How does a small helical protein grip a surface that is greasy in one spot and strongly charged in the next? That is the problem posed here by a DUF4440 domain-containing protein from Spirosoma. At its centre the target shows Trp68, with Phe46, Leu70, Leu102 and Phe104 nearby. Around them lie the basic residues Lys71, Arg103, Arg112 and Arg136, and towards one edge the acidic Glu56 and Asp63. A binder must cover the greasy part without leaving the charges unanswered.

Every structure and every binding effect described here is computed from models; none has been measured.

Target sequence: MKTDVILDQDEVAIQQIFSQLATAWNTGDAVAFGQCLTKDCDYVTFTGQHIKGRQENQQIHHDLFNSWALKGSILHAGSEPPTIAFLSDAIALIHSTGTIQLRFQKKPPIDRLSIQTTVLIKTGDGWKVRAFHNCRVQKPGLFQRLLMAFKSK

The starting binder is a 76-residue minibinder. Its helices 1 and 2 place Tyr20, Ile29 and Ile33 against the target's Trp68, while helix 3 runs across the rest of the site.

Starting binder: GDEERRRKFRRIYRIFLRFYVEGPNDDEIDDNIKKFLKDNKDSEDKDLIQETLDQFLDDAADYEQEEKLGKKYGLR

Predicted complex (target, then binder):
């Protein structure tokens, strides 16, 4: 059982990891992004690709941060704080939401909302992301929009 | 009404796609987008243009993310 003091320190450290990830994204810093991950991190993108390990993650994020579409993009955390569930004193399960605002977009797009499941582990170097799974919140398609319109009548 | 709006959306979307495909570099693509927005700042379709650009940018971001993964796994 964790003491209240240990929980406060671990929660602050976990929140700092998410802040560091957001800063790395917002400054296009793939090395800083990778330093938040364990060397063997399992990272699943919103498109369902499984990126294995810190080094592969750094290279892919470097390429994305320099792509025409993603360069200069801003990660916005969702309005609700992440939920943290400690599975042990060294393993945390987190759910969070966010969206990415691209260049030329006037506001963060609601239809690019994503939800993440993240597992952090406490290492000798502090808390690190061991697993990350991103999921795009899907908006209703034409079929569902038509069905909802018929039902509301 | 809705058919007219969808037709305009597709026309505008193709304009942005042309900028993306034909632009020789990132700066030229950006300049063409900026010019198009400026030229249409007083258009009755101004909000539709921005909505279409937002969707095009989202789609381009998805494409570029898929392309990076495709190179990694040799899917191309």
């Amino acid at each position: 059982m964790k003491t209240d003091v240990i929980l406060d320190q671990d929660e602050v450290a976990i929140q700092q990891i998410f802040s560091q990830l957001a800063t790395a994204w917002n400054t296009g810093d793939a090395v800083a992004f990778g330093q938040c991950l364990t060397k063997d991190c399992d990272y699943v993108t919103f498109t369902g690709q499984h990126i294995k390990g810190r080094q592969e993650n750094q290279q892919i994020h470097h390429d994305l941060f320099n792509s025409w579409a993603l360069k200069g993009s801003i990660l916005h955390a969702g309005s609700e704080p992440p939920t943290i569930a400690f599975l042990s004193d060294a393993i945390a399960l987190i759910h969070s939401t966010g969206t990415i605002q691209l260049r030329f977009q006037k506001k963060p797009p609601i239809d690019r909302l994503s939800i993440q499941t993240t597992v952090l582990i406490k290492t000798g170097d502090g808390w690190k992301v061991r697993a990350f799974h991103n999921c795009r919140v899907q908006k209703p398609g034409l079929f569902q929009r038509l069905l909802m319109a018929f039902k509301s009548k | 009404g809705d058919e007219e709006r969808r037709r305009k959306f597709r026309r505008i979307y193709r304009i942005f796609l042309r900028f993306y495909v034909e632009g020789p570099n990132d700066d030229e693509i950006d300049d063409n987008i900026k010019k198009f927005l400026k030229d249409n700042k007083d258009s009755e379709d101004k909000d539709l243009i921005q909505e279409t650009l937002d969707q095009f940018l989202d789609d381009a971001a998805d494409y570029e993310q898929e392309e990076k993964l495709g190179k990694k796994y040799g899917l191309r």

This start is the first running best. Each variant is compared with the running best of its moment.

## Asp54 to proline

Asp54 sits in the binder's helix 3, where its backbone hydrogen-bonds to the target's Gln105. Is the variant with proline in place of Asp54 likely to gain or lose affinity?

Result: it is predicted to lose affinity, by a large margin, so the running best stays. The model finds no trustworthy placement for Pro54. A likely reason is that proline fits poorly inside a helix.

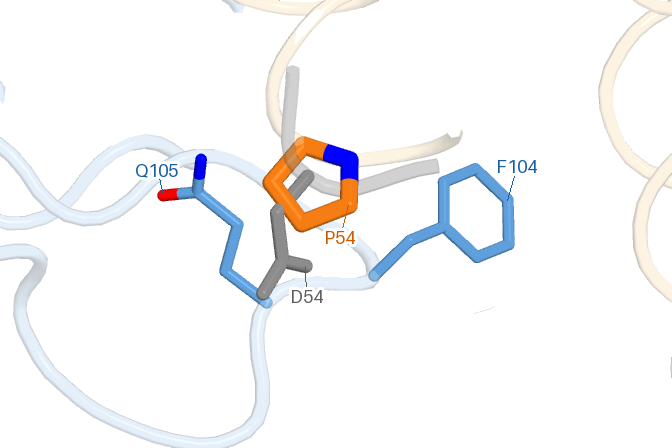
Proline in place of the binder's Asp54 (old side chain gray, new one orange), near the target's Phe104 and Gln105 (blue). Dashes in these pictures mark polar contacts in a single prediction; a bond that most other predictions lack is treated as absent in the text.

## Asp54 to tyrosine

Take the same residue, with the same backbone bond to Gln105, and put tyrosine in place of Asp54. How would you characterise the binding outcome?

Result: binding is predicted to be badly impaired, and the running best is kept. Again the new side chain has no reliable position. Tyrosine swaps a small acid for a large, uncharged ring, which this spot probably does not accommodate.

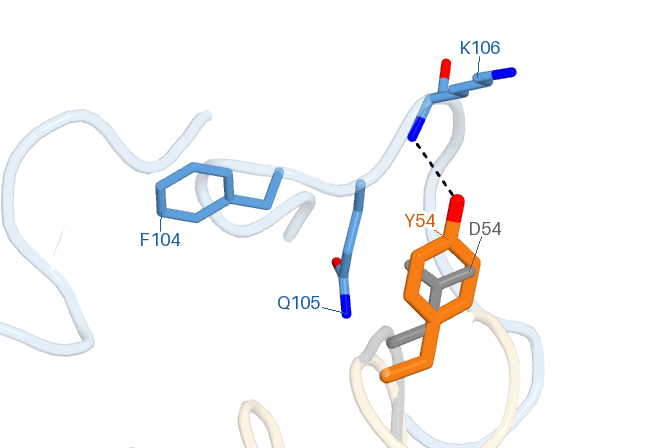
Tyrosine in place of the binder's Asp54, near the target's Phe104, Gln105 and Lys106.

## Ala61 to isoleucine, with Glu64 to glutamine

Two mutations in helix 3 come together. Ala61 rests on the target's Leu102. Glu64 hydrogen-bonds to Ser67 and to the backbone of Trp68 and Ala69. What do isoleucine in place of Ala61 and glutamine in place of Glu64 do to the interaction?

Result: together they are predicted to loosen it, and the running best stands. Ile61 reaches Phe46 and Leu70 as well as Leu102, and Gln64 keeps its hydrogen bonds. But the whole pose shifts, and the binder's Asp62 loses its salt bridge with Arg112. The larger side chain at 61 may force that shift, though the pair cannot be separated.

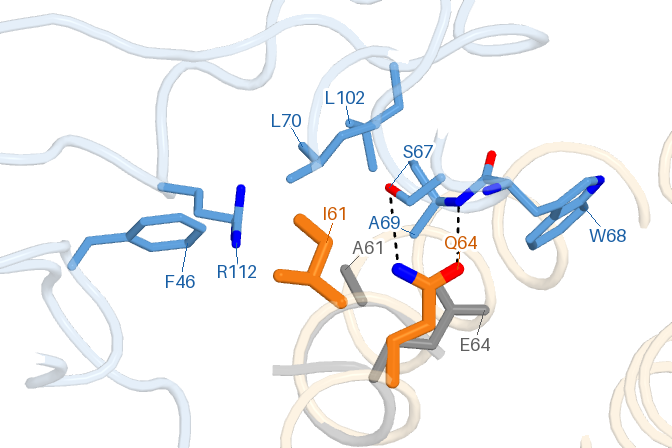
Glutamine in place of Glu64 and isoleucine in place of Ala61, with the old binder laid onto the new pose, near the target's Phe46, Ser67, Trp68, Ala69, Leu70, Leu102 and Arg112.

## Leu53 to phenylalanine, with Tyr73 to lysine

Leu53 only grazes the target's Phe104, while Tyr73, near the end of helix 3, hydrogen-bonds to the backbone of His50. Is binding diminished with phenylalanine in place of Leu53 and lysine in place of Tyr73?

Result: yes, diminished, according to the prediction, and the running best is unchanged. Phe53 now sits firmly against Phe104, but Lys73 holds nothing lasting. Elsewhere Gln50 loses its hydrogen bond to the backbone of Phe104. The larger ring at 53 may crowd its neighbours; which mutation costs more is unknown.

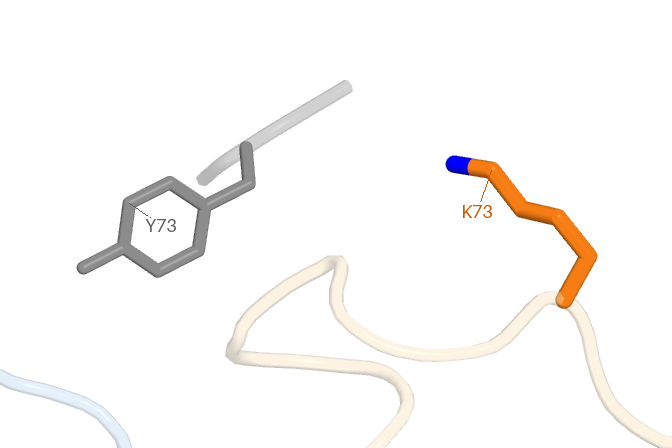
Lysine in place of the binder's Tyr73, with the old binder laid onto the new pose; no target residue is drawn.

## Asp54 to glycine

Return to Asp54 and its backbone bond to Gln105, this time with glycine in its place. Is this a better binder, a worse one, or an equivalent?

Result: a far worse binder, by prediction, and the running best remains. Gly54 keeps only a marginal contact with Gln105, and Tyr73 loses its bond to the backbone of His50. Glycine is flexible, so it may loosen the helix here.

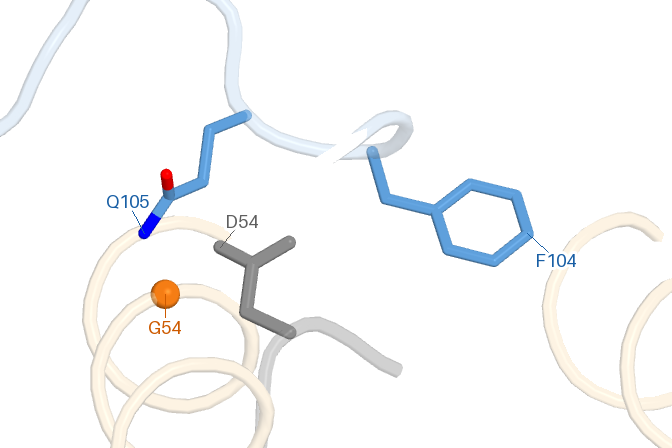
Glycine in place of the binder's Asp54, near the target's Phe104 and Gln105.

## Tyr20 to isoleucine

Tyr20, in helix 1, lies against the target's Trp68. Does isoleucine in place of Tyr20 look likely to gain or lose affinity?

Result: it is expected to lose affinity, and the running best holds its place. Ile20 still touches Trp68, but Glu64 loses its hydrogen bonds to Ser67 and to the backbone of Trp68 and Ala69. Isoleucine has no aromatic ring to set against the tryptophan, which may be part of the cost.

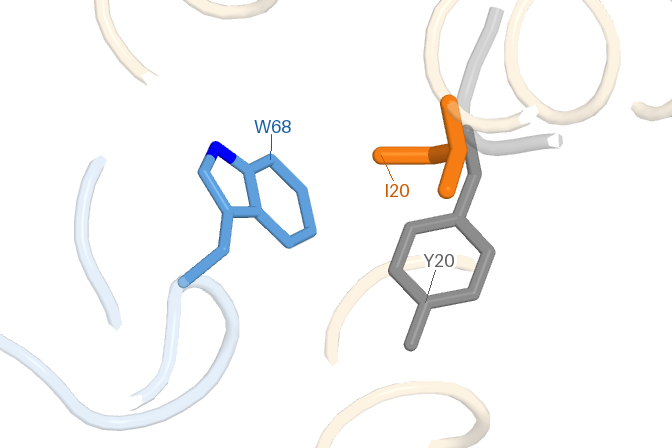
Isoleucine in place of the binder's Tyr20, near the target's Trp68.

## Phe56 to isoleucine, with Glu64 to leucine

Phe56 covers Trp68, and Glu64 makes the hydrogen bonds to Ser67 and the neighbouring backbone. How would you characterise binding with isoleucine in place of Phe56 and leucine in place of Glu64?

Result: severely impaired, the prediction says, so the running best stays. Neither new side chain is placed with confidence. Leucine cannot make the side-chain hydrogen bonds that Glu64 makes, a plausible loss, but the pair leaves the blame undivided.

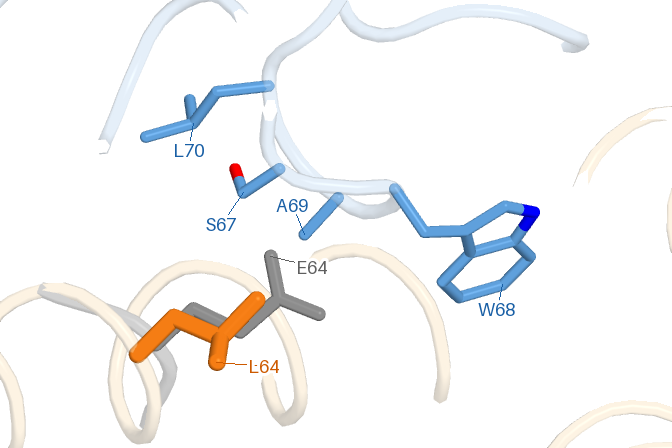
Leucine in place of the binder's Glu64, near the target's Ser67, Trp68, Ala69 and Leu70.

## Leu57 to valine, with Glu64 to glutamine

Leu57 nestles among Trp68, Leu102 and Phe104, and Glu64 has its usual hydrogen bonds. What do valine in place of Leu57 and glutamine in place of Glu64 do to the interaction?

Result: they are predicted to loosen it, and the running best is retained. Val57 keeps Trp68 and Leu102 but exchanges Phe104 for Gln105. Gln64 no longer bonds to the backbone of Trp68. Valine's smaller side chain may fill the greasy pocket less well, though neither mutation is tested alone here.

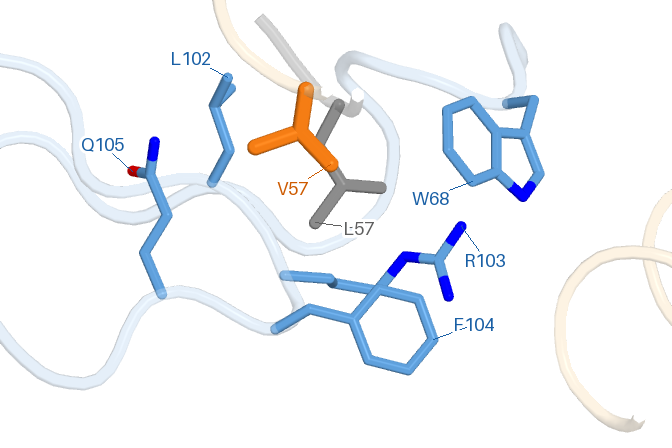
Valine in place of the binder's Leu57, near the target's Trp68, Leu102, Arg103, Phe104 and Gln105.

## Phe56 to leucine

Now Phe56, which rests on Trp68, changes by itself. Is binding diminished with leucine in place of Phe56?

Result: no, it is predicted to be about the same, and the running best is not replaced. Leu56 has no lasting contact, but the binder's Ala60 moves against Trp68. That new greasy contact may make up for the lost one.

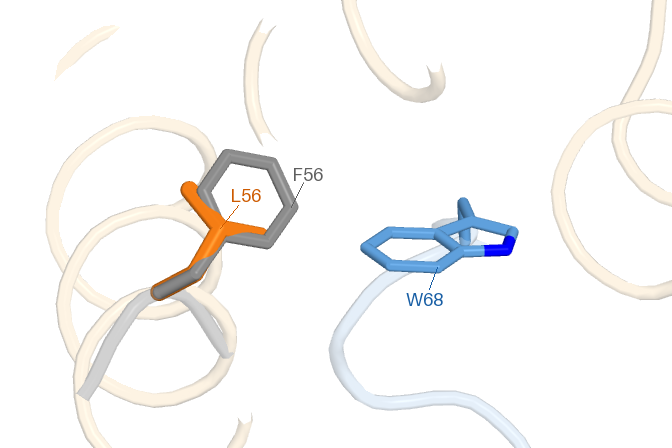
Leucine in place of the binder's Phe56, near the target's Trp68.

## Asp54 to leucine

What about a greasy side chain where Asp54 stands, its backbone bonded to Gln105? Is leucine in place of Asp54 better, worse or equivalent?

Result: far worse, by prediction, with the running best unchanged. Leu54 has no dependable placement. Proline, tyrosine, glycine and leucine all remove the acid's negative charge, so that charge may matter, although the model shows no target contact from the side chain itself.

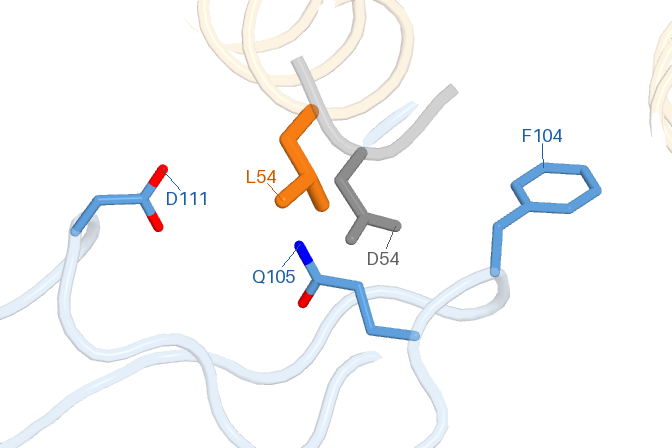
Leucine in place of the binder's Asp54, near the target's Phe104, Gln105 and Asp111.

## Asp42 to lysine

Asp42 lies in a loop and has no lasting contact with the target. Is lysine in place of Asp42 likely to gain or lose affinity?

Result: it is predicted to gain affinity, and this variant becomes the running best. Lys42 touches nothing either. The changes are elsewhere: Lys72 forms a salt bridge with the target's Asp63, and Tyr73 gives up the backbone of His50 for Ile60. The contacts do not explain how a distant charge reversal would bring this about.

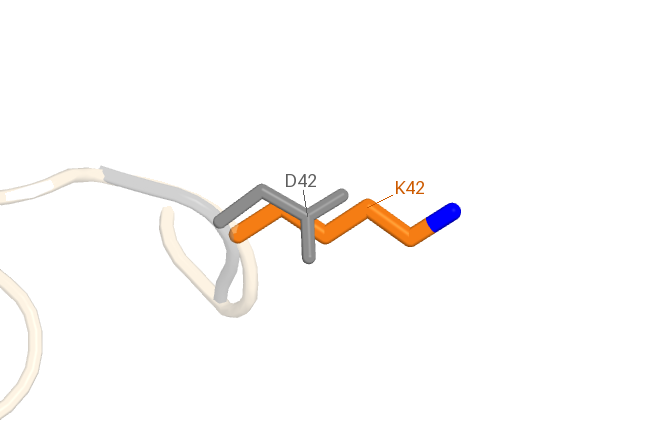
Lysine in place of the binder's Asp42; no target residue is drawn.

## Glu64 to aspartate

In the new running best, Glu64 still hydrogen-bonds to Ser67 and to the backbone of Trp68 and Ala69. Aspartate in place of Glu64 keeps the charge. How would you characterise the outcome?

Result: strongly impaired binding, as predicted, so the Lys42 variant stays the running best. Asp64 keeps only the bond to the backbone of Ala69. Its side chain is shorter, and probably cannot reach the rest.

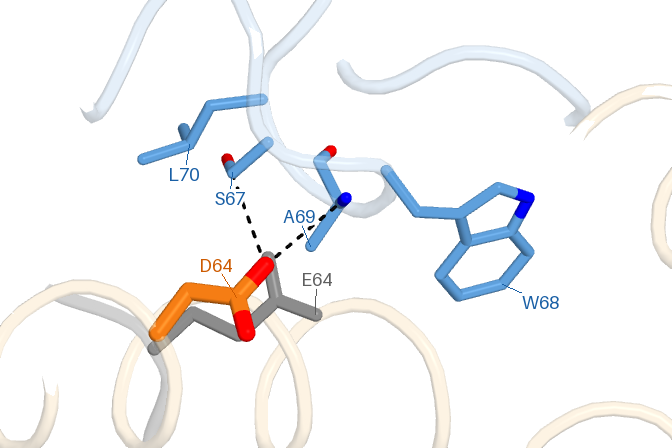
Aspartate in place of the binder's Glu64, near the target's Ser67, Trp68, Ala69 and Leu70.

## Ala61 to tryptophan, with Glu66 to leucine

Ala61 touches Leu102, and Glu66 lies against Thr47. What do tryptophan in place of Ala61 and leucine in place of Glu66 do to the interaction?

Result: the pair is predicted to loosen it greatly, and the running best is kept. Neither side chain settles into a credible position. Tryptophan is far bulkier than alanine and may not fit, but the two effects are not separated.

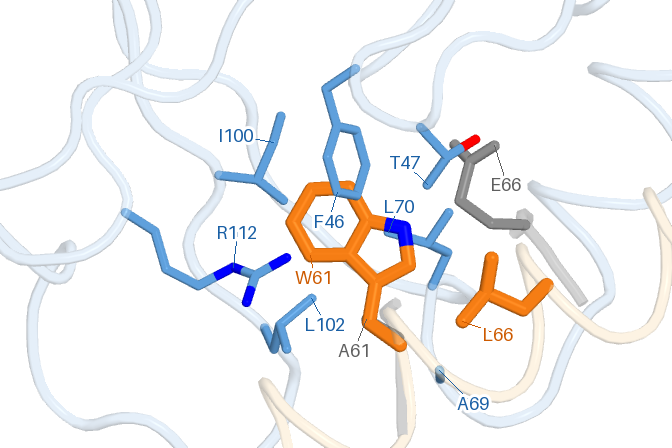
Tryptophan in place of Ala61 and leucine in place of Glu66, near the target's Phe46, Thr47, Ala69, Leu70, Ile100, Leu102 and Arg112.

## Ile33 to leucine, with Gln65 to isoleucine

Ile33, in helix 2, meets Trp68 and Phe104. Gln65, in helix 3, lies against Phe46 and Leu64. Is binding diminished with leucine in place of Ile33 and isoleucine in place of Gln65?

Result: no, it is predicted to be enhanced, and both mutations join Lys42 in the running best. Leu33 keeps its two partners, while Ile65 holds Phe46 and takes Leu70 in place of Leu64. A greasy side chain suits greasy neighbours better than a polar one, which may favour Ile65, but the gain belongs to the pair.

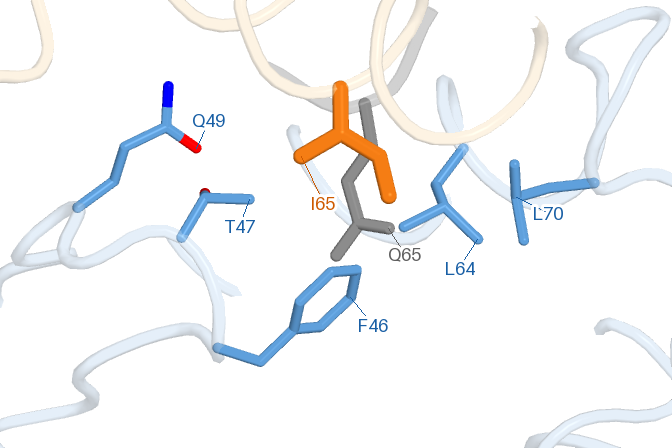
Isoleucine in place of the binder's Gln65, near the target's Phe46, Thr47, Gln49, Leu64 and Leu70.

## Lys71 to leucine

The binder's own Lys71, not to be confused with the target's, has no lasting contact. Is leucine in place of Lys71 better, worse or equivalent?

Result: a worse binder, by prediction, and the running best stands. Leu71 also touches nothing, while Ile65 even gains contacts with Gln49 and Leu64. The contacts leave this loss unexplained.

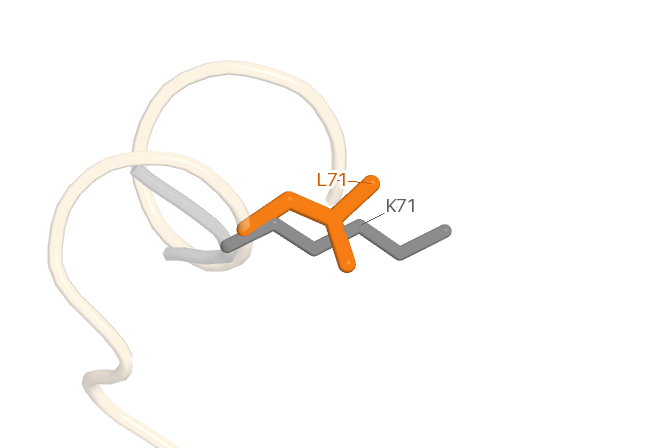
Leucine in place of the binder's Lys71; no target residue is drawn.

## Leu75 to phenylalanine

Leu75, in the tail after helix 3, sits against Gln49, Ile51 and Ile60. Is phenylalanine in place of Leu75 likely to gain or lose affinity?

Result: it is predicted to lose affinity, leaving the running best as it was. Phe75 meets the same three residues, so the contact list explains little. The larger ring may simply fit less well.

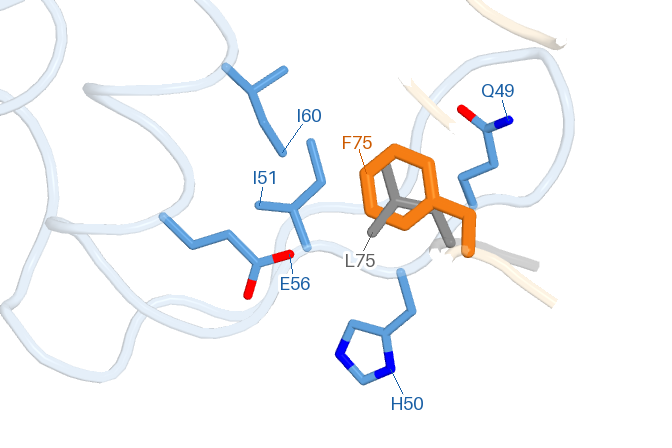
Phenylalanine in place of the binder's Leu75, near the target's Gln49, His50, Ile51, Glu56 and Ile60.

## Asp26 to tyrosine

Asp26, in helix 2, touches Trp68 and forms a salt bridge with the target's Lys71. How would you characterise binding with tyrosine in place of Asp26?

Result: impaired, the prediction says, and the running best is unchanged. Tyr26 keeps Trp68 and adds Ser67, but the salt bridge is gone. Losing a charge that answers Lys71 probably outweighs the added contact.

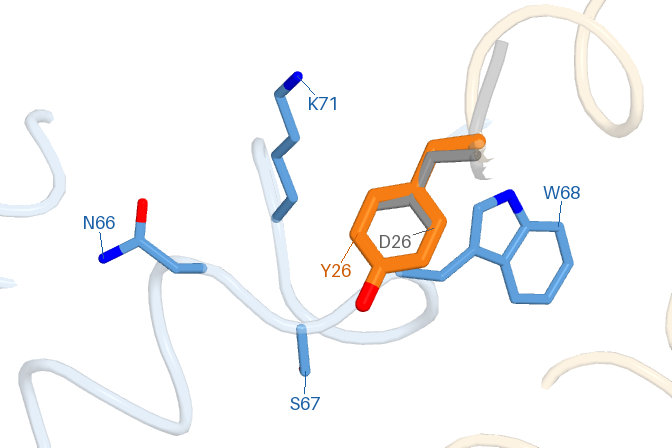
Tyrosine in place of the binder's Asp26, near the target's Asn66, Ser67, Trp68 and Lys71.

## What this target wants from a binder

The overall best design carries lysine at 42, leucine at 33 and isoleucine at 65, and is predicted to bind far better than the start.

Final binder: GDEERRRKFRRIYRIFLRFYVEGPNDDEIDDNLKKFLKDNKKSEDKDLIQETLDQFLDDAADYEIEEKLGKKYGLR

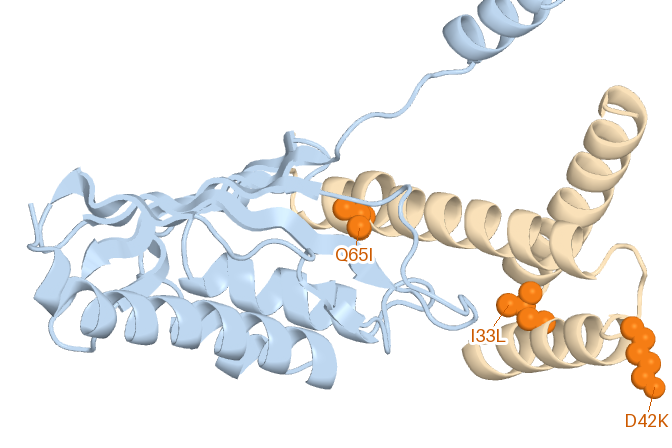
The whole final complex, target pale blue and binder pale orange, with the side chains that differ from the start as orange spheres.

What do the predictions favor? First, greasy cover for Trp68 and its neighbours. Tyrosine at 20 is preferred to isoleucine, whereas position 56 accepts phenylalanine or leucine about equally. Leucine at 33 and isoleucine at 65 do well as a pair. Leucine at 57 looks worth keeping, though valine is tried only alongside another mutation.

Second, acids in the right places. Glutamate at 64 carries much of the interface: aspartate alone is too costly, and glutamine or leucine appears only in losing pairs. Aspartate at 26 answers the target's Lys71. In the final model Asp30, Asp58 and Asp62 pair with Arg103, Arg112 and Arg136, but their replacement is untested. Aspartate at 54 should stay, since all four substitutes are predicted to be far worse, for reasons the contacts only partly show.

Third, restraint about size. Large side chains at 61 appear only in losing pairs, so the small alanine is the safer choice, and leucine at 75 is preferred to phenylalanine. Finally, residues away from the interface still count: lysine is favored at both 42 and 71, although neither touches the target.